# Shaping a minibinder against a bacterial DUF4382 protein

A tyrosine stands among the hydrophobic side chains near the N-terminus of the target, a bacterial DUF4382 domain-containing protein. Its helix forms one part of the binding site, and strands and loops bearing both aromatic and charged residues form the rest.

Target sequence: MKLITTYKALFYSVLITLTLSSCSKEYETETYSNSALVTIKLTGLPSQFSHVNIEISDIQFQVKADATDADAWISLNTVNMGIHDFCQIIGDRVVTLVDFDEVSLSHIYNLKLILGENNSLINQGLNYDLVMAPELQGATVNLVDKELNSNKIYEFVIEFDIPESIIILDGMAQLRPKTSVTLRQFQLF

The binder has 89 residues and meets this site with three helices.

Starting sequence: SSAAERARRERNRKNLGAAIGALRRGIRLLRADGRDEAADQLSAYERLLEKIQREGERTNFDLTPRQLQIITRAQIKLFRILAKRFADQ

Modelled complex:
């Protein structure tokens, strides 16, 4: 089957569908003129551990240049919060943490991933409590520096560097979270 | 009437399913043609329509005007990408 013939068949089927749909008066002027859609996905780098259970508690955007401002951080509308096994979340196997949330137009300075306290791992058959280093605030912060524009979809992928985030010493496991973030954007309208 | 309302919701369900199917076919064709950037754009729309489908299942496909607008715009985007592919021939 020639590729161009298959394109033609799909093209005409979409044209017919659009012609039938455009007869509906239900299509009103509705815009995201004051907002954008945001999706945030979580994945991890592979590790040597059998299970790595990390609690995800929240996701925030820094929307003011001064991070200490009372209104500098906003929480996003989240899904799938709680404990996730990063032995199951590797590469293209992701978890969605924010599912097309409508976010007001602003400059996004940073993305914060907030962790909970209920963290653990299994290494070589042994179960360890995974304890946040006491000087850490239980979060990772990644630079974004992006102006959100209307009628766009912003797709963030948070990559958790599991091997570099965990230190096992003297039978104890400590969590020092390290993440990176990539961003793609798509025109919605 | 109640019959008209059931027909409208069934039309919404069918149209949304058709739009998702068309996006999936377009994604496969574009990837086979080496057009990965366009395929990624359609993939974002396909995931958004799947979200609308999950929302619709909870409301027996009594879709909002905004949901209907998003479905139509995703189909227009697919149409424009396909039309550009023709122009490149």
């Amino acid at each position: 089957m020639k590729l161009i013939t298959t394109y033609k068949a799909l093209f005409y089927s979409v044209l017919i569908t659009l012609t039938l749909s455009s007869c509906s008066k239900e299509y009103e002027t509705e815009t995201y003129s004051n907002s954008a859609l945001v999706t945030i996905k979580l994945t991890g780098l592979p590790s040597q551990f059998s299970h790595v259970n990390i609690e995800i508690s929240d996701i925030q955007f820094q929307v003011k240049a001064d991070a200490t401002d009372a209104d500098a951080w906003i929480s996003l509308n989240t899904v799938n919060m709680g404990i996730h096994d990063f032995c199951q979340i590797i590469g293209d196997r992701v978890v969605t943490l924010v599912d097309f949330d409508e976010v007001s137009l602003s400059h996004i300075y940073n993305l914060k991933l907030i962790l909970g306290e209920n963290n653990s791992l299994i290494n070589q058959g042994l179960n360890y409590d995974l304890v946040m280093a006491p000087e850490l605030q239980g979060a990772t912060v990644n630079l974004v520096d992006k102006e959100l524009n209307s009628n766009k979809i912003y797709e963030f992928v948070i990559e958790f560097d599991i091997p570099e985030s965990i230190i096992i010493l003297d039978g104890m496991a400590q969590l020092r979270p390290k993440t990176s973030v990539t961003l793609r954007q798509f025109q919605l309208f | 009437s109640s019959a008209a309302e059931r027909a409208r919701r069934e039309r919404n369900r069918k149209n949304l399913g058709a739009a998702i199917g068309a996006l999936r076919r377009g994604i496969r064709l574009l990837r086979a043609d080496g057009r990965d950037e366009a395929a990624d754009q359609l993939s974002a729309y396909e995931r958004l329509l799947e979200k609308i489908q999950r929302e619709g299942e909870r409301t027996n496909f009594d879709l909002t005007p905004r949901q209907l607008q998003i479905i139509t715009r995703a189909q227009i985007k697919l149409f424009r990408i396909l039309a550009k592919r023709f122009a490149d021939q």

All structures and effects on binding described here are computed, not measured. Each design adds substitutions to the baseline, meaning the best sequence so far, and is judged against it.

## 1. L29→T

Looking at L29→T, the predicted binding verdict is neutral. In binder helix 1, leucine lies against target T6, Y7 and L10 and makes a backbone hydrogen bond to Y7. The shorter threonine keeps T6 and Y7 but gives up L10 and the hydrogen bond, apparently at little cost. The starting sequence remains the baseline.

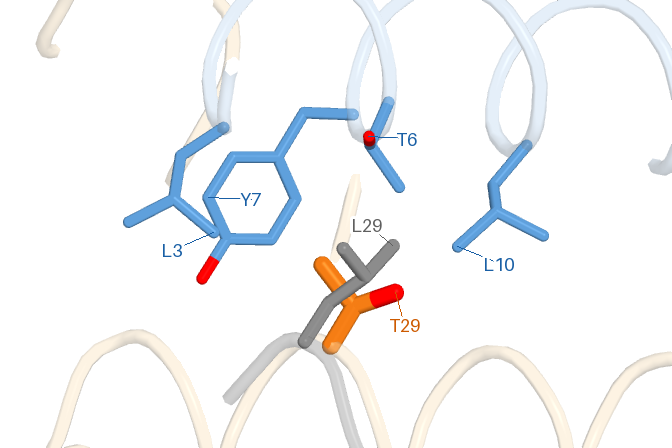
Binder L29→T, with the old side chain in gray, the new one in orange and target L3, T6, Y7 and L10 in blue. Here and below, any dashes link polar atoms that lie close in one sampled model; the text follows the consensus of the predictions, so the two can differ.

## 2. F79→L

My guess from the modelling is that F79→L strengthens binding. Phenylalanine in binder helix 3 meets target F11, V14, L15 and L18. Leucine keeps all but L18, which binder I76 also stops touching. Added contact therefore cannot explain the gain; an aliphatic chain may simply settle against this helical face more easily than a rigid ring. L79 joins the baseline.

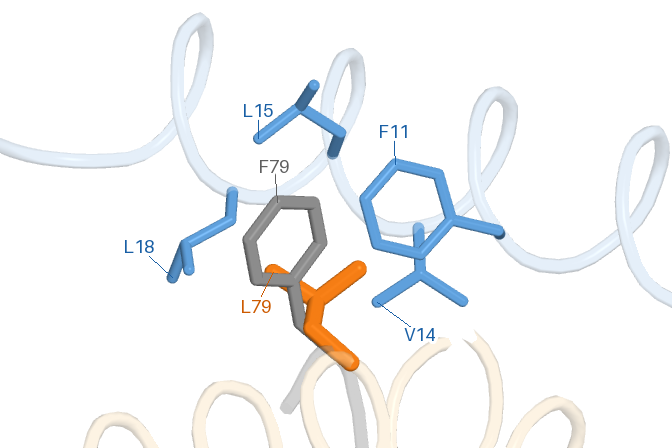
Binder F79→L beside target F11, V14, L15 and L18.

## 3. A22→L, R54→D and L79→M

Predicted binding verdict, A22→L, R54→D and L79→M in the binder: steady. Binder A22 only grazes the target helix, whereas leucine rests on its S13, V14 and T17, and binder M79 extends to target L18. In helix 2, however, reversing the charge at position 54 removes the salt bridge to target D99. Gains and losses may cancel, or each may be small. None of these substitutions is kept.

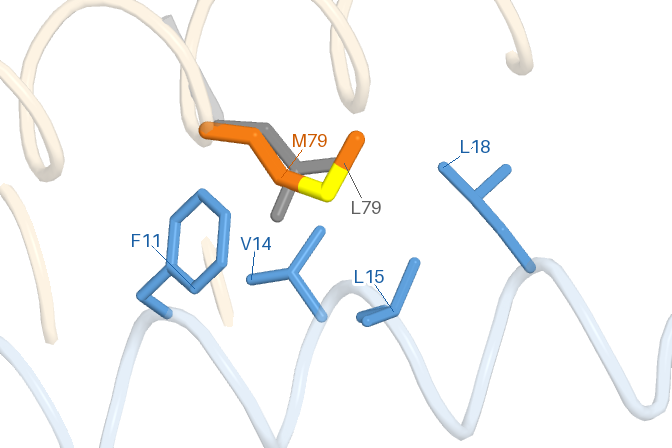
Binder L79→M beside target F11, V14, L15 and L18.

## 4. Y45→F, Q69→H and L82→V

Within the binder, the Y45→F, Q69→H and L82→V changes are not expected to alter its affinity for the target. Without a hydroxyl, binder F45 loses the hydrogen bond to the backbone of target Q187, though its ring stays against I153 and L188. Binder H69 adds contact with target E30, while the shorter V82 holds target Y7 and F11 but misses L10. The baseline stays as it is.

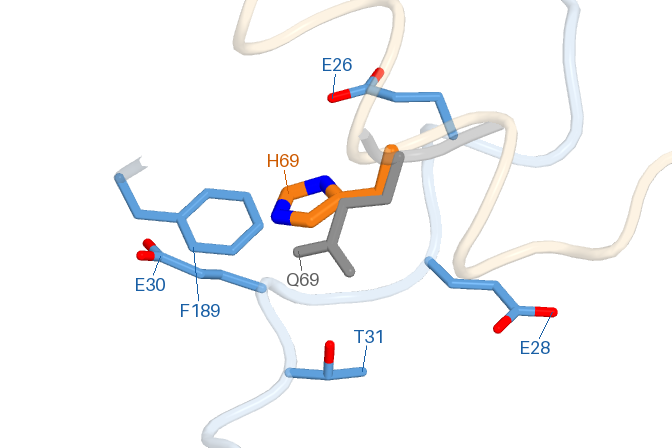
Binder Q69→H with target E26, E28, E30, T31 and F189.

## 5. A22→L, A44→L and Q75→D

Relative to the baseline, A22→L, A44→L and Q75→D make the modelled interaction with the target weaker. Binder L22 again reaches target S13, V14 and T17, and L44 spreads from target F186 onto F100 and I153. Nearby, binder D40 loses its salt bridge to target R184. Aspartate at position 75 still touches target L18, but sets a charge against that nonpolar side chain.

Crowding at 44 or the poorly matched charge at 75 could be responsible, although neither is tested alone. The design is set aside.

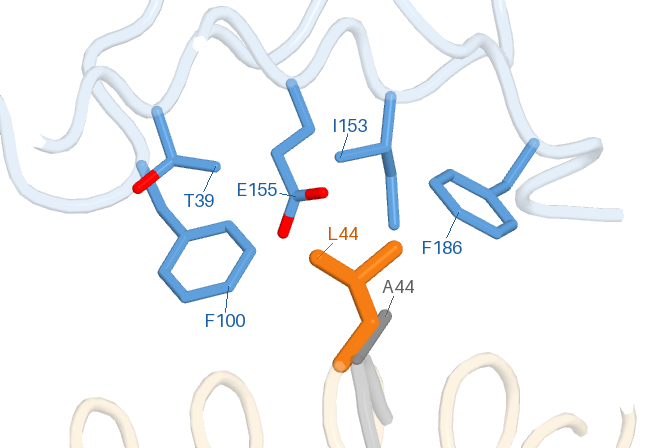
Binder A44→L among target F100, I153, E155 and F186.

## 6. I70→L, R73→F and F86→I

Looking at I70→L, R73→F and F86→I, the computed binding verdict is favorable. All three lie in binder helix 3. Position 70 shifts from target F189 to L37 and L188, and F73 covers target L188 as well as F189. At the far end, I86 keeps target Y7, K8 and F11 and adds I4.

Better hydrophobic packing on both parts of the site is a plausible reason, though the credit belongs to the group. All three enter the baseline.

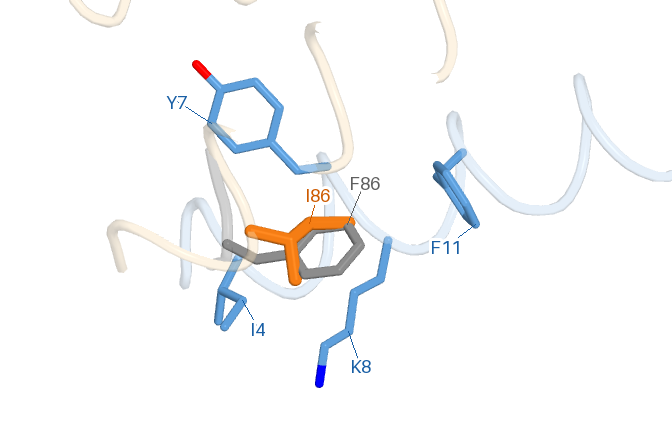
Binder F86→I beside target I4, Y7, K8 and F11.

## 7. L29→E, K51→H and R66→Y

My guess from the prediction is that L29→E, K51→H and R66→Y together weaken binding. Binder E29 brings a charge to target T6 and Y7, where leucine offers a nonpolar surface. Binder H51 stays on target D99 and F100, trading a hydrogen bond to the F100 backbone for one to D99. Binder Y66 still touches target Y32 but cannot form arginine's salt bridge to E102.

Elsewhere, binder D33 stops packing against target Y7, and binder D40 parts from target R184. No single cause can be picked out, and the baseline is unchanged.

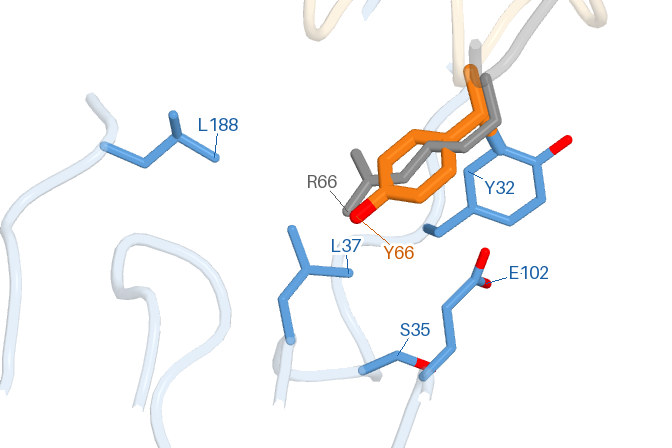
Binder R66→Y with target Y32, S35, L37, E102 and L188.

## 8. L29→W, R66→H and I86→M

Modelled binding verdict, L29→W, R66→H and I86→M in the binder: worsened. The bulky W29 adds target L10 and a backbone hydrogen bond to Y7, yet binder D33 again loses its packing on that tyrosine. Binder H66 replaces the salt bridge to target E102 with a hydrogen bond, and M86 lets go of target I4. A disturbed fit around the target's tyrosine may link this result to design 7. Nothing is carried forward.

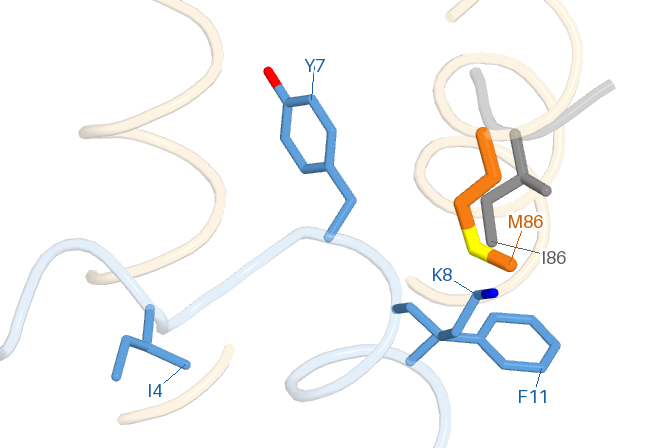
Binder I86→M beside target I4, Y7, K8 and F11.

## 9. Y45→L, L48→V and R66→A

Within the binder, the Y45→L, L48→V and R66→A changes leave its predicted affinity about the same. Binder L45 touches target L188 without tyrosine's hydrogen bond to its backbone, and V48 preserves contact with target L37 and F100. Alanine at 66 gives up the salt bridge to target E102 and only brushes Y32, which binder L70 now meets. Losing that bridge is thus unlikely to explain designs 7 and 8 by itself. The baseline holds.

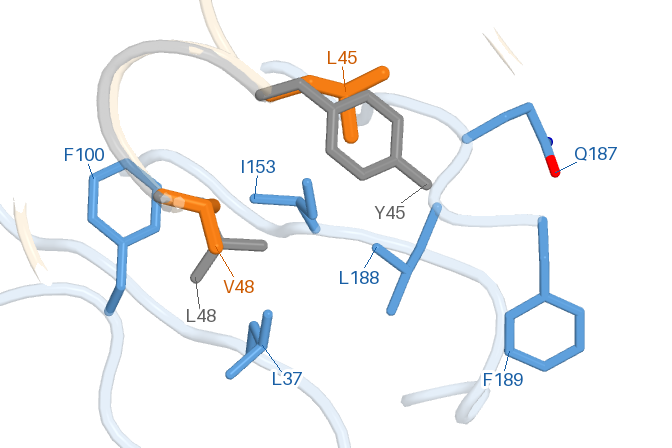
Binder L48→V and Y45→L with target L37, F100, I153, Q187 and L188.

## 10. T72→Y and K77→L

Relative to the baseline, T72→Y and K77→L make the predicted interaction stronger. In binder helix 3, threonine scarcely reaches target L18 and Y27. Tyrosine lies against both and forms a hydrogen bond to target E28. Leucine at 77 keeps lysine's contact with target Q187 while removing a charge. The ring appears to fill a gap, but its effect cannot be separated from the leucine's here. Both join the baseline.

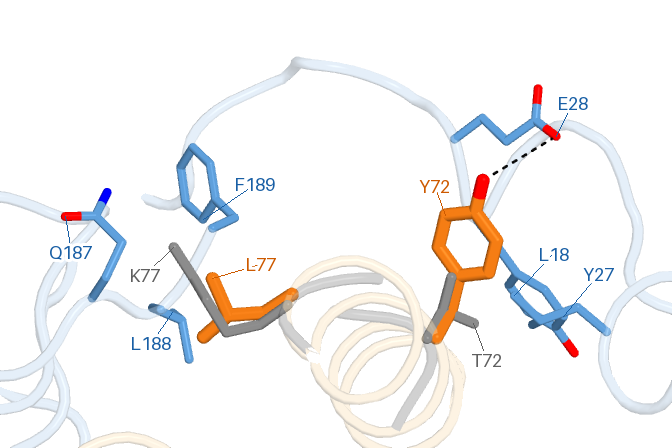
Binder T72→Y and K77→L with target L18, Y27, E28 and Q187.

## 11. L29→M

Looking at L29→M, the modelled binding verdict is neutral. Methionine covers target T6, Y7 and L10 just as leucine does and adds a backbone hydrogen bond to Y7, while binder Y72 slips off target Y27. Similar size and hydrophobicity probably make the two side chains interchangeable here. The baseline keeps L29.

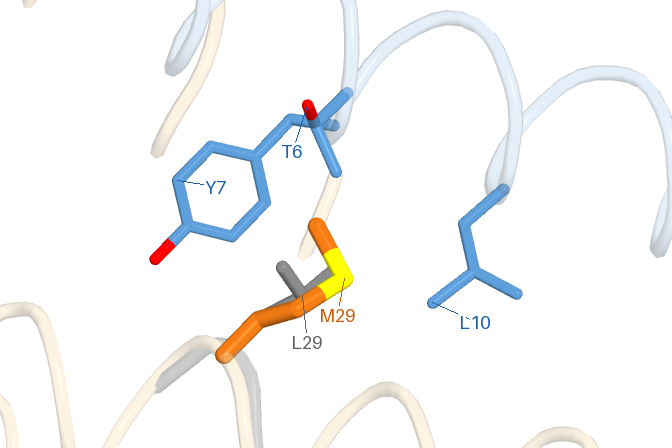
Binder L29→M beside target T6, Y7 and L10.

## 12. Q41→D, Y45→S and R85→A

My guess from the calculation is that Q41→D, Y45→S and R85→A together strengthen binding. Binder D41 retains the hydrogen bond to the backbone of target Q187 but leaves F186, which binder D40 takes up. Serine at 45 gives up the packing and hydrogen bond at target L188, and binder F73 regains contact there. Binder A85 still touches target Y7.

Every new side chain is smaller, so trimming may let neighbors settle better, though the contacts do not establish this. All three pass into the baseline.

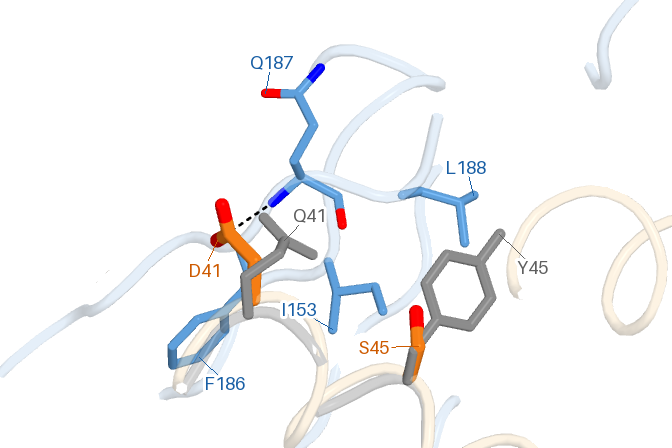
Binder Q41→D and Y45→S with target I153, F186, Q187 and L188.

## 13. F73→D

Computed binding verdict, F73→D in the binder: steady. Phenylalanine spans target Y32, L188 and F189, whereas aspartate touches only F189, and binder L70 also loses target L37. The contacts do not explain why this costs so little. The result does caution against crediting F73 for the gain in design 6. The baseline retains phenylalanine.

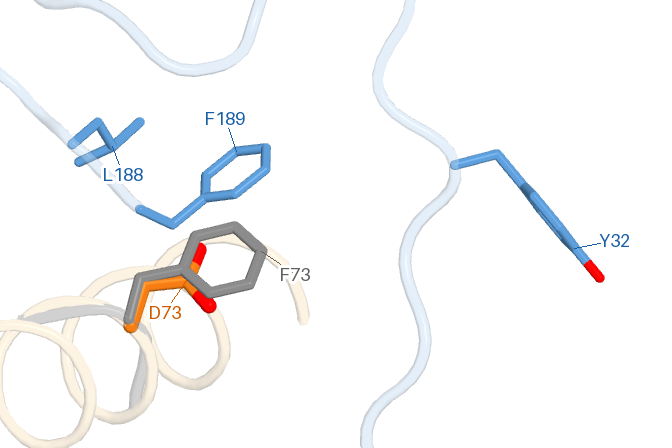
Binder F73→D beside target Y32, L188 and F189.

## 14. Y72→T and F73→D

Within the binder, the Y72→T and F73→D changes do not appreciably alter its computed affinity. Threonine loses target Y27 and only skims L18, and aspartate again keeps just target F189. Both rings can go in this setting, perhaps because the rest of helix 3 supplies enough packing. Neither substitution is adopted.

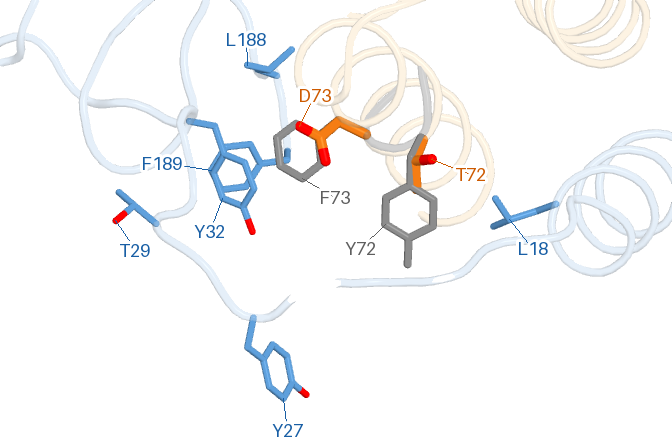
Binder F73→D and Y72→T with target L18, Y27, Y32, L188 and F189.

## 15. D41→E, L77→K and K84→E

Relative to the baseline, D41→E, L77→K and K84→E make the predicted interaction neither stronger nor weaker. Binder E41 keeps the hydrogen bond to the backbone of target Q187 and adds contact with F186. Binder K77 bonds to the same backbone and reaches target F189. Position 84 makes no lasting target contact with either charge.

Each half of design 10 has now been reversed, alongside other changes, without clear loss, so the source of that gain stays unresolved. The baseline is unchanged.

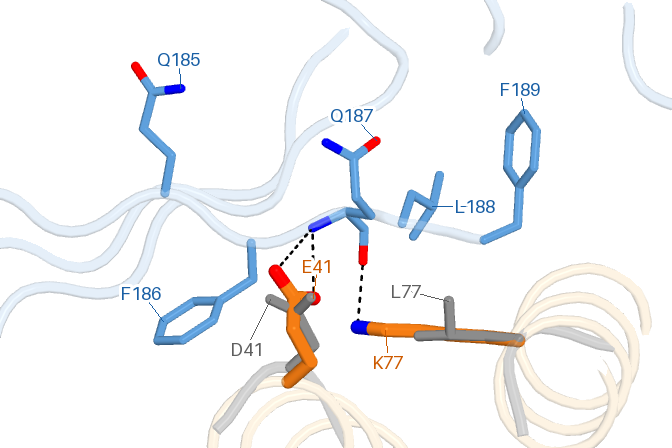
Binder L77→K and D41→E with target F186, Q187, L188 and F189.

## 16. R54→H, L68→W and L79→I

Looking at R54→H, L68→W and L79→I, the expected binding verdict is neutral. Histidine drops the salt bridge to target D99, while tryptophan extends from target Y27 to E26. Binder I79 holds target F11, V14 and L15, leaving L18 to binder I76. As in design 3, the result fits a position 79 that accepts various aliphatic chains. These substitutions are not kept.

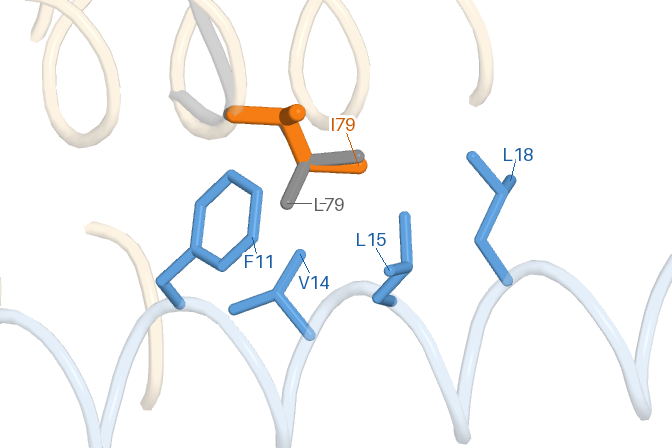
Binder L79→I beside target F11, V14, L15 and L18.

## 17. R66→T

My guess from the modelling is that R66→T leaves binding unchanged. Short, uncharged threonine loses the salt bridge to target E102. Meanwhile, binder Q69 gains a hydrogen bond to target T29, and binder L70 meets target Y32. In agreement with design 9, the bridge seems dispensable or easily compensated. The baseline keeps R66.

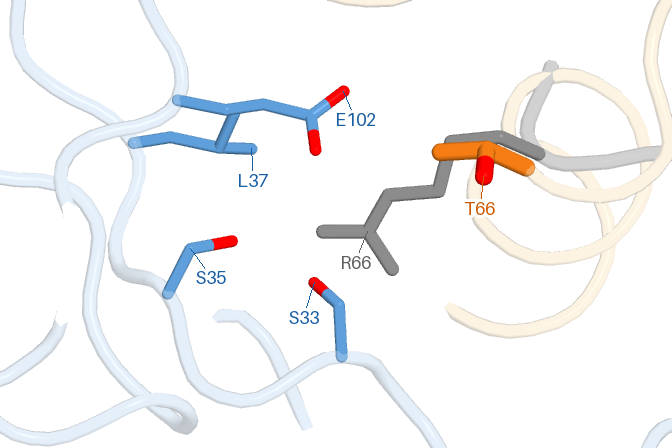
Binder R66→T with target S33, S35, L37 and E102.

## The overall best and what the target wants

Design 12 is the best of the series. It is predicted to bind far better than the start, and its interface is modelled with confidence. It carries Q41→D, Y45→S, I70→L, T72→Y, R73→F, K77→L, F79→L, R85→A and F86→I.

Final sequence: SSAAERARRERNRKNLGAAIGALRRGIRLLRADGRDEAADDLSASERLLEKIQREGERTNFDLTPRQLQLIYFAQILLLRILAKAIADQ

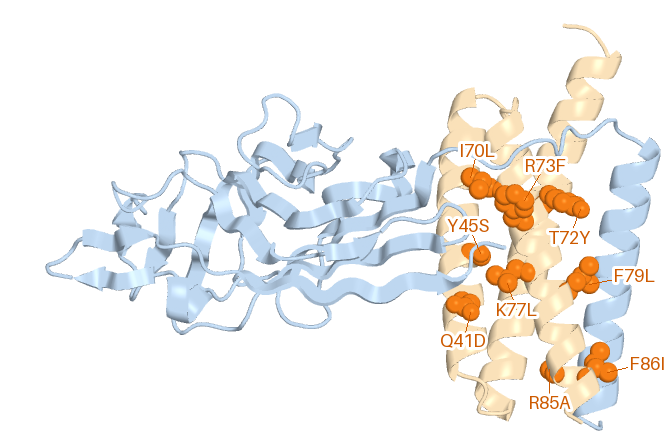
The whole final complex, with the target in pale blue, the binder in pale orange and side chains that differ from the start as orange spheres.

Along the target helix from I4 to L18, the predictions favor medium-sized aliphatic side chains, supplied by binder L29, L30, L78, L79, L82 and I86. Leucine over phenylalanine at 79 is the only gain traced to a single substitution.

Against the target's strands and loops, binder L48 and L70 cover target L37, F100 and L188, while binder D40 and R47 pair with target R184 and E155. Smaller residues at binder positions 41, 45 and 85 are favored as a group, and Y72 with L77 as a pair. The rings at 72 and 73 and the salt bridges from 54 and 66 appear replaceable.

The predictions disfavor combinations that put bulk at binder position 44 with a charge at 75, or glutamate or tryptophan at 29 with a ring at 66. They favor keeping binder D33 against target Y7 and binder D40 paired with target R184, since every design predicted to bind more weakly disturbs at least one of these contacts.